The binder, a nanobody, covers a patch of helices and adjoining loops on a nuclease family protein from Alphaproteobacteria, whose sequence here may be a single domain. All structures and binding effects are evaluated by computation, and none is measured.

Target: MTFLFIFFAAQLSCSPSVTDGDTIRCGEERIRLLGIDAPEMGGKCRPGRVCVAGDPKASKANLVRLMKVGPYKIERVGTDRYGRTLALVTAGGVDVGCAQLKAGQAVYVAKWDKGGRVRKACGL

Starting binder: QVQLQESGGGLVQPGGSLRLSCAASGSVSSIIFMGWYRQPPGKQREWVATIWDTGIISYADSVKGRFAISRDNAKNTVYLQMNDLKPEDTAVYYCNAYLVSSDSWGQGTQVTVSS

Co-folded model of the target and the binder:
């Protein structure tokens, strides 16, 4: 029976911290919020990408605000080429990626939304 | 600015019911979601239920099937119907409204479940 698998997938066992408007750290695990893109720290985006408009400090601060109250649940859906976990994250029952979108602190990127999970979770 | 006022708390026997209300005033069109949280005696505040501006609803596992969150948009009021109440539901219940730049919190209403 894979009962231990359910525990691992359901809750974070760490005290998560916010790296920027779309990235969370849980111990050594770097978690990239699925299907959204936040303004870049330092004011520039990588070559070949469309820069997300907005204030990266405000975007990060909003995710910090959202992450204040647990419990923290994670749905892991893959990893990116940089070794970050691609996931949906809820804090206190709130899908924080969805809240970042609704607050205008990130933009939805349909190409990154594996299985339409963000679209379904946010009612997009 | 959004102001929140909770009401409907009280003393109830195990198995009883209460309905909490949270009336919102001020810039209510800016609210993205509202929720209920509770703080049991001597414990940290914990999440109970959330309702989004889109109507999407979620519940903490401990209250699923017993509590129901709803919204009356005409009155700018969110309700928490609490059925089959248990002693472990004893807490101060807080309403929360999440806006783009801030959170708003009510002052809380006491719910005591005791024989």
């Amino acid at each position: 029976m894979t009962f231990l698998f359910i525990f691992f997938a359901a809750q974070l066992s760490c005290s998560p911290s916010v790296t920027d408007g779309d990235t969370i750290r849980c111990g050594e695990e770097r978690i990239r919020l699925l299907g959204i893109d936040a303004p870049e720290m330092g004011g520039k985006c990588r070559p070949g990408r469309v820069c997300v408009a907005g204030d990266p400090k405000a975007s990060k601060a909003n995710l910090v605000r959202l992450m204040k109250v647990g419990p923290y649940k994670i749905e892991r859906v893959g990893t990116d080429r940089y070794g970050r976990t691609l996931a949906l994250v809820t804090a206190g029952g709130v899908d924080v990626g969805c809240a970042q979108l609704k607050a205008g602190q990130a933009v939805y990127v349909a190409k990154w939304d594996k299985g339409g999970r963000v679209r379904k979770a946010c009612g997009l | 600015q959004v102001q929140l006022q909770e009401s409907g708390g009280g003393l109830v026997q195990p198995g009883g019911s209460l309905r909490l209300s949270c009336a919102a005033s001020g810039s209510v069109s800016s609210i993205i979601f509202m929720g209920w949280y509770r703080q049991p005696p001597g414990k940290q505040r914990e999440w109970v239920a959330t309702i989004w501006d889109t109507g999407i609803i979620s519940y903490a596992d401990s209250v699923k099937g017993r509590f129901a969150i709803s919204r009356d948009n005409a009155k700018n009021t969110v309700y928490l119907q609490m059925n089959d109440l248990k002693p472990e539901d004893t807490a101060v219940y807080y309403c929360n409204a999440y806006l783009v730049s801030s959170d708003s919190w009510g002052q809380g209403t006491q719910v005591t479940v005791s024989s």

Numbering is sequential along each chain and follows no antibody scheme. Mutations are always in the binder, and each design is built on the running best and compared with it.

With tryptophan in place of Ile32 and methionine in place of Tyr98, predicted binding weakens sharply. In the starting design, Ile32 of CDR1 rests on the target's Lys102 and Ala103, while Tyr98 of CDR3 hydrogen-bonds to Asn62 and Arg65 and lies against Arg65 and Leu66. The variant has no reliable pose, so extra bulk at 32 and the missing ring at 98 both remain suspects.

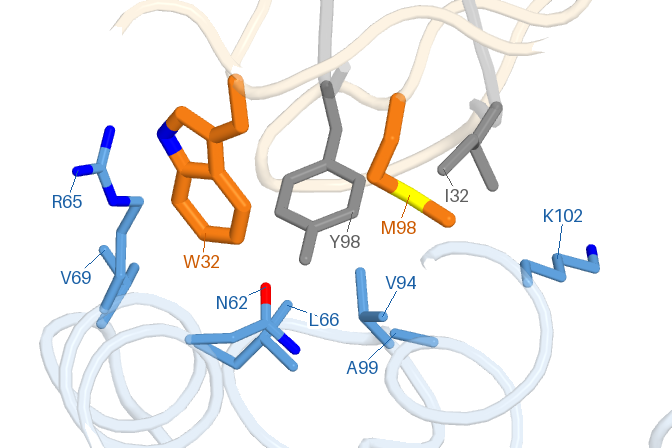
Methionine at 98 and tryptophan at 32 near the target's Asn62, Arg65, Leu66 and Lys102, with old side chains gray, new ones orange and target residues blue. Each close-up shows one of several predicted models, with close polar atoms joined by dashes; the discussion ignores those that don't recur across predictions.

Lysine in place of Ile56 and phenylalanine in place of Tyr98 together appear to favor binding in the model. Phe98 gives up the hydroxyl's hydrogen bonds but packs against the target's Asn62, Arg65 and Leu66, suggesting that a nonpolar ring is enough here. Lys56 in CDR2, like the isoleucine, only grazes the target around Ala121, and the binder's Asp103 stops packing against Arg65. Both mutations are carried forward.

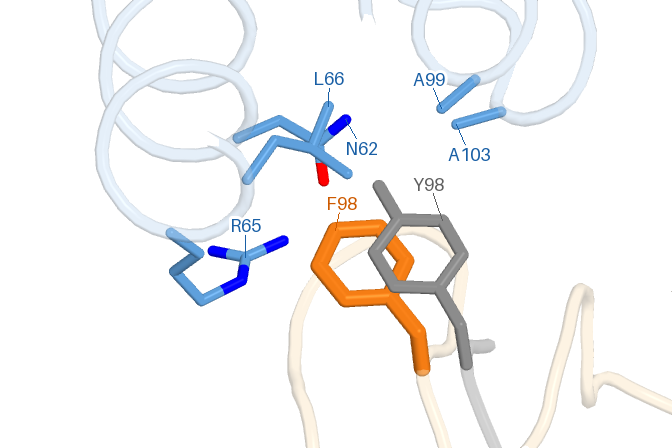
Phenylalanine replacing Tyr98 beside the target's Asn62, Arg65 and Leu66.

Our model suggests that leucine in place of Ser58, with tyrosine in place of Phe98, greatly hinders recognition of the target. Leu58 presses on the target's Gly93, which serine only brushed, and Tyr98 recovers its hydrogen bonds to Asn62 and Arg65. These added contacts do not explain the loss, though leucine may be too large so close to the target's backbone.

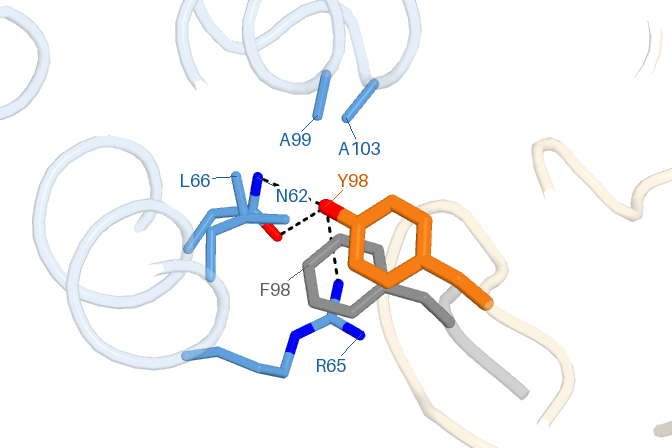
Tyrosine replacing Phe98 near the target's Asn62, Arg65 and Leu66.

For the variant with methionine in place of Phe33 and aspartate in place of Leu99, predicted affinity falls steeply. Phe33 in CDR1 had covered the target's Leu66 and Val94, whereas Leu99 in CDR3 had little contact with Asn62 and Arg65. No dependable pose emerges. A flexible methionine may cover that hydrophobic pair less well than a ring, but the aspartate could also be responsible.

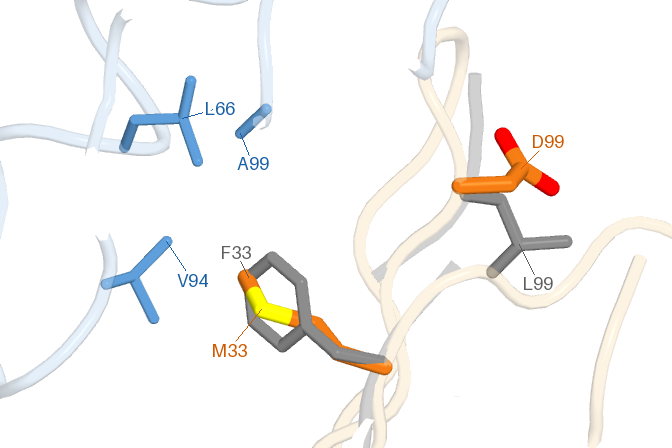
Methionine at 33 and aspartate at 99, laid onto the earlier design's pose, with the target's Leu66, Val94 and Ala99.

Once proline in place of Phe33 and histidine in place of Phe98 are considered, binding is expected to drop far below the running best. Again the model cannot place the binder with confidence. Both phenylalanines had touched the target's Leu66, and a proline and a more polar ring plausibly leave it poorly covered.

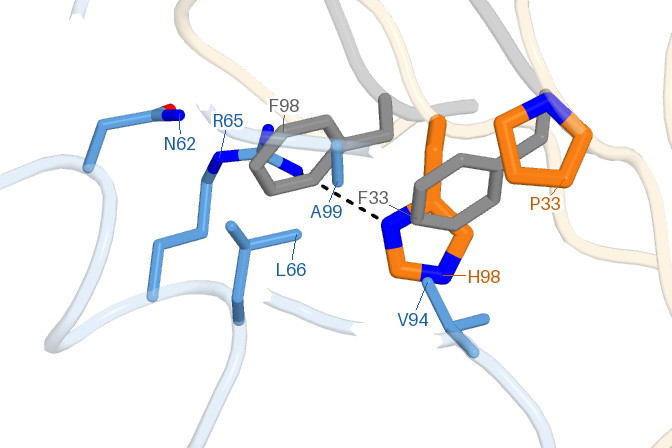
Histidine at 98 and proline at 33 with the target's Asn62, Arg65, Leu66 and Val94.

With glycine in place of Ser58 and tyrosine in place of Phe98, modelled binding weakens. Gly58 has no lasting contact with the target. Tyr98 hydrogen-bonds to the target's Asn62, and the binder's Asp103 packs against Arg65 again. Both returns to tyrosine fare worse, which fits a preference for phenylalanine, although each also removes Ser58.

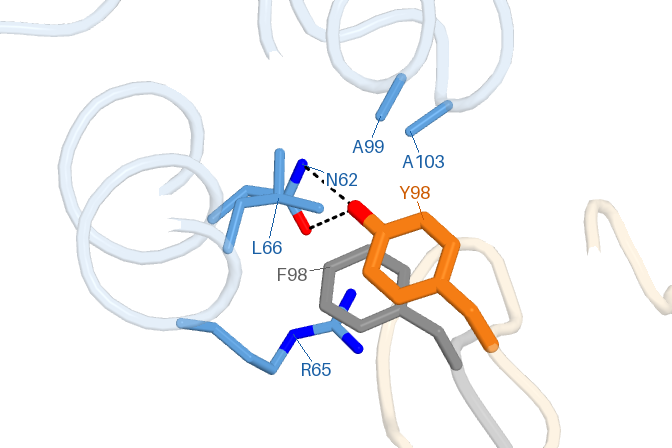
Tyrosine in place of Phe98 among the target's Asn62, Arg65 and Leu66.

Glutamate in place of Lys56 and isoleucine in place of Val100 appear, by prediction, to disfavor binding strongly. Ile100 in CDR3 still meets the target's Ala103 but lacks valine's backbone hydrogen bond to Arg65, perhaps because the larger side chain shifts the loop. Glu56 reverses a charge while keeping the same faint contact with Ala121, and its share is unclear.

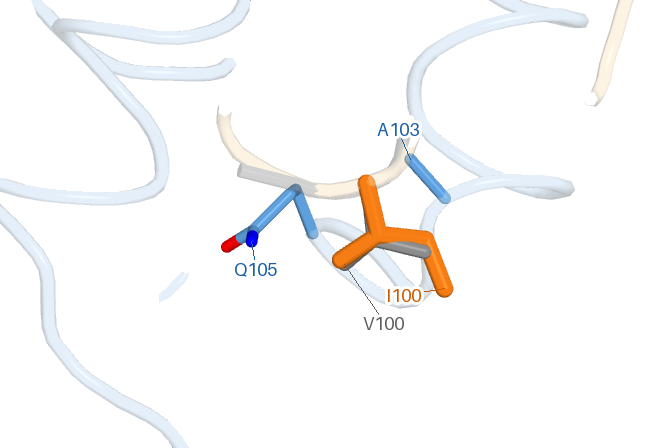
Isoleucine replacing Val100 near the target's Ala103 and Gln105.

Our model suggests that glutamate in place of Ser102, with asparagine in place of Asp103, hinders recognition. Both CDR3 positions only skim the target's Arg65 before and after, so moving the negative charge produces no salt bridge. The binder's Trp47 gains contact with Pro71 and its Thr50 a hydrogen bond to the Gly92 backbone, leaving the decline unexplained.

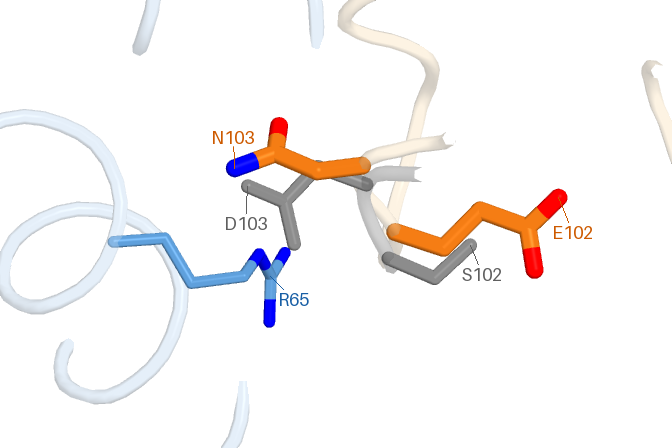
Glutamate at 102 and asparagine at 103 beside the target's Arg65.

With glycine in place of Ser101 and tyrosine in place of Ser102, predicted affinity increases. Gly101 retains the backbone hydrogen bond to the target's Arg65, Tyr102 touches that arginine only lightly, and the binder's Val100 loses its own backbone bond to it. The contacts offer no clear reason, though glycine may let CDR3 bend more comfortably. This design becomes the running best.

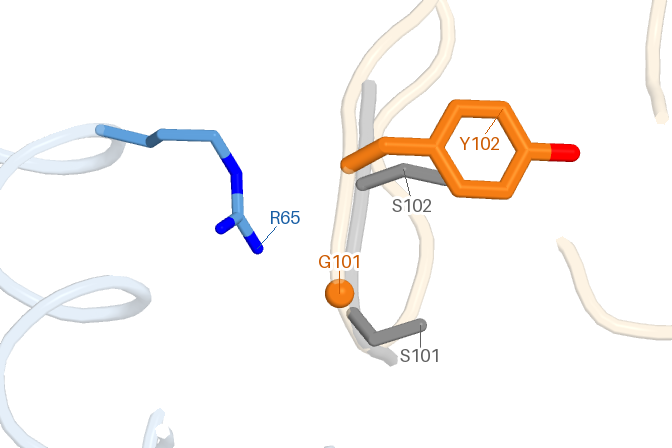
Glycine at 101 and tyrosine at 102 next to the target's Arg65.

Given tyrosine in place of Ile32 and tryptophan in place of Phe33, binding is expected to decrease greatly. The old residues fitted against the target's Lys102 and Ala103 and its Leu66 and Val94, respectively, and the variant yields no trustworthy pose. Enlarging two neighbors at once may crowd CDR1 against the helices.

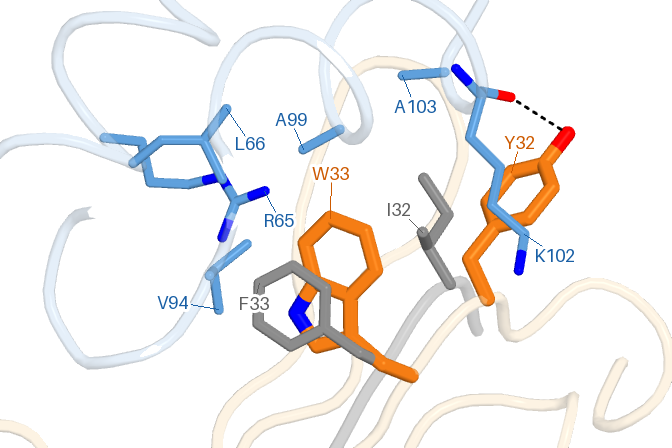
Tryptophan at 33 and tyrosine at 32 with the target's Leu66, Val94, Lys102 and Ala103.

With phenylalanine in place of Ile32 and glutamate in place of Asp53, computed binding weakens markedly. Phe32 still contacts the target's Lys102 and Ala103, and Glu53 in CDR2 preserves the salt bridge to Lys102. However, the binder's Leu99 loses a backbone hydrogen bond to Arg65. The larger side chains may keep their partners at the cost of the fit elsewhere.

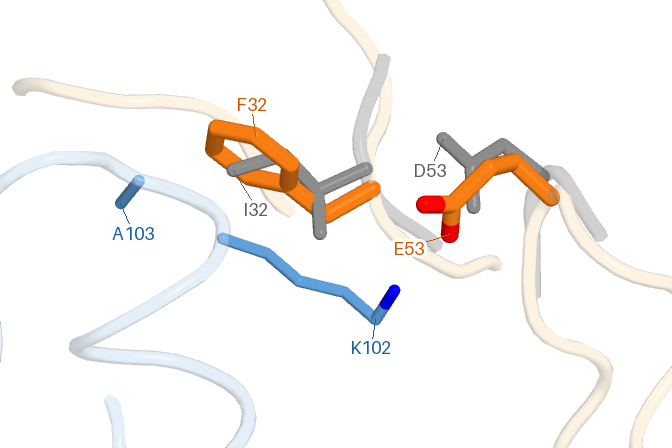
Phenylalanine at 32 and glutamate at 53 beside the target's Lys102 and Ala103.

Taken together, valine in place of Thr50 and serine in place of Thr54, both in CDR2, appear to favor predicted binding. Thr50 had only skirted the target's Gly92 and Val94, whereas Val50 settles against Val94. Exchanging a hydroxyl for a methyl should suit that hydrophobic neighbor. Ser54 drops a marginal contact with the target's Lys102, and both mutations join the running best.

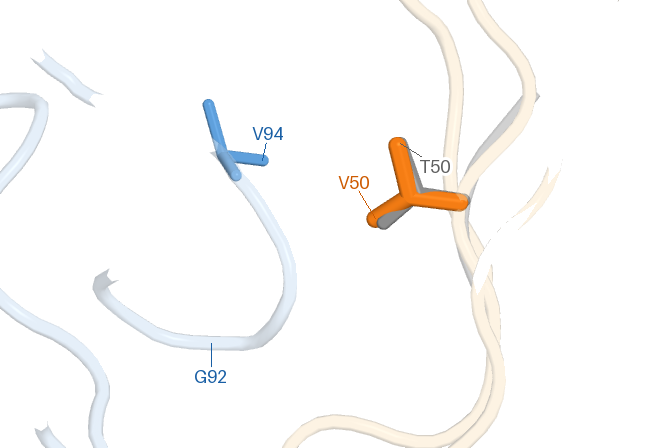
Valine replacing Thr50 near the target's Gly92 and Val94.

Our model suggests that threonine in place of Val50, with aspartate in place of Gly101, hinders recognition. Thr50 also lies against the target's Val94 here, so any advantage of valine would come from its nonpolar character more than its reach. Asp101 just brushes Arg65 and Gln105, and the binder's Val100 regains its backbone bond to Arg65. Either mutation could account for the decline.

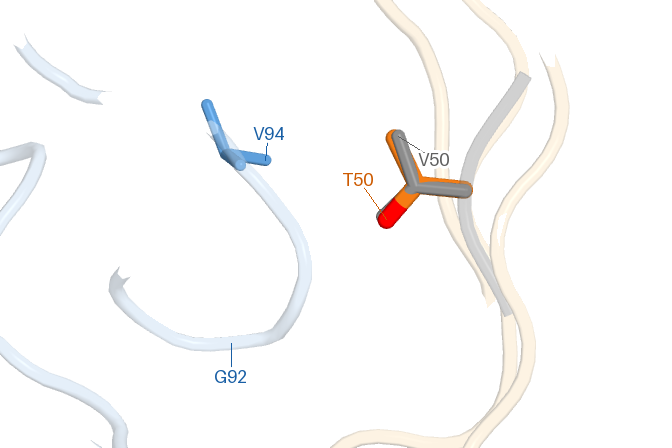
Threonine replacing Val50 near the target's Gly92 and Val94.

For phenylalanine in place of Ile32 and glutamate in place of Tyr102, predicted affinity decreases steeply. Phe32 keeps isoleucine's partners, the target's Lys102 and Ala103. In the running best, Tyr102 makes a backbone hydrogen bond to Arg65, which Glu102 loses without forming a salt bridge. An acid near this arginine again brings no evident benefit.

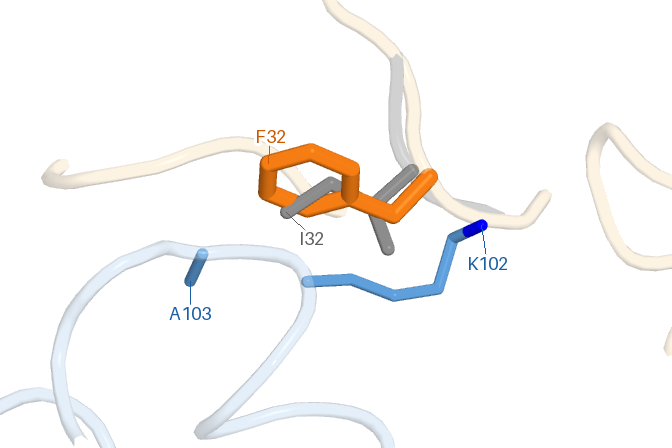
Phenylalanine replacing Ile32 against the target's Lys102 and Ala103.

Once phenylalanine in place of Trp52 and methionine in place of Ser58 are introduced, binding is expected to fall far below the running best. Trp52 in CDR2 spans the target's Val94, Cys98 and Ala99, but the smaller ring reaches only Val94. Met58 touches Gly93 without the hydrogen bond serine now makes to its backbone, and the binder's Lys56 loses one to the Ala121 backbone. Lost hydrophobic cover and polar anchoring probably both contribute.

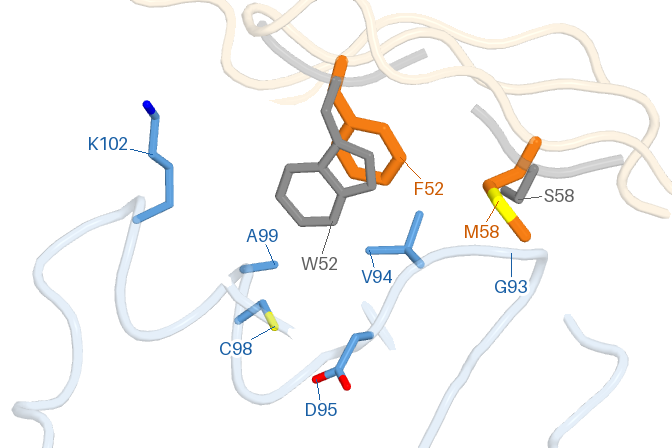
Phenylalanine at 52 and methionine at 58 with the target's Gly93, Val94, Cys98 and Ala99.

With tyrosine in place of Ile32 and valine in place of Gly101, modelled binding weakens greatly. Tyr32 adds a hydrogen bond to the backbone of the target's Lys102, and the binder's Val100 and Val101 gain backbone bonds to Arg65. Meanwhile its Ser58 loses the bond to Gly93 and its Tyr102 the bond to Arg65. Every design with an aromatic at 32 has fared much worse, suggesting limited room, though none isolates that change.

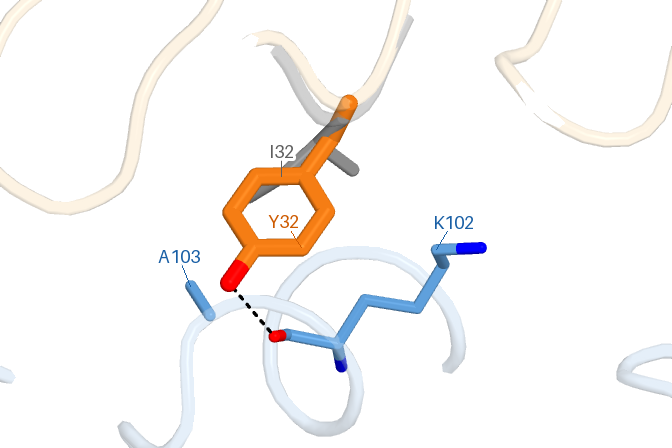
Tyrosine replacing Ile32 beside the target's Lys102 and Ala103.

Tyrosine in place of Phe33 and phenylalanine in place of Val50 appear strongly unfavorable for predicted binding. Both touch the target's Val94, but position 33 no longer meets Leu66. The binder's framework Trp47 loses its contact with Pro71 and its hydrogen bond to the Gly92 backbone, and Ser58 loses its bond to Gly93. Added bulk around Val94 may push the binder off that loop.

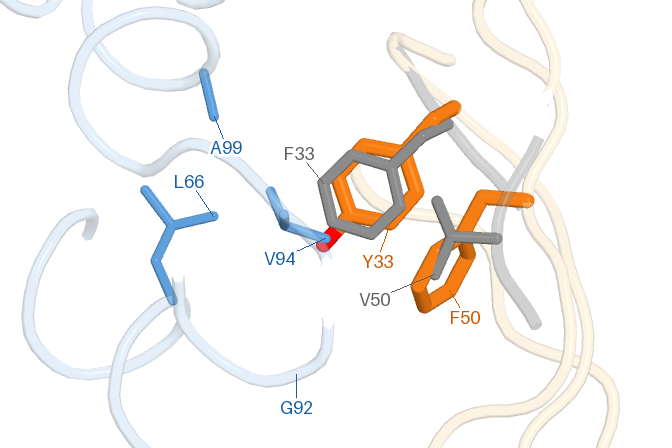
Tyrosine at 33 and phenylalanine at 50 with the target's Leu66, Gly92 and Val94.

The best design overall carries Val50, Ser54, Lys56, Phe98, Gly101 and Tyr102. It has a confidently modelled interface and is predicted to bind far better than the start.

Final binder: QVQLQESGGGLVQPGGSLRLSCAASGSVSSIIFMGWYRQPPGKQREWVAVIWDSGKISYADSVKGRFAISRDNAKNTVYLQMNDLKPEDTAVYYCNAFLVGYDSWGQGTQVTVSS

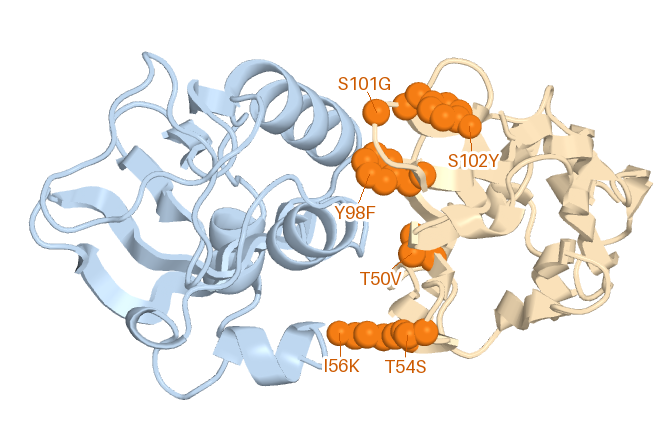
The final complex, with the target pale blue, the binder pale orange and side chains that differ from the start as orange spheres.

The predictions favor a closely fitted hydrophobic center: binder Phe33 over the target's Leu66 and Val94, Val50 against Val94, Trp52 across Val94, Cys98 and Ala99, and Phe98 along Asn62, Arg65 and Leu66. Compact aliphatic residues suit the flank, with Ile32 on the target's Lys102 and Ala103 and Val100 on Ala103, while framework Tyr37 and Trp47 cover Val69 and Pro71.

Around this center, they favor binder Asp53 paired with the target's Lys102, hydrogen bonds from Trp47, Ser58 and Lys56 to the backbones of Gly92, Gly93 and Ala121, and a CDR3 with Gly101 and Tyr102 that meets Arg65 through its backbone. They argue against aromatics at 32, replacing Phe33, bulk at 50 or 58, a smaller ring at 52, and new acids at 99, 101 or 102. Because the mutations come in pairs, each single-position preference remains an inference.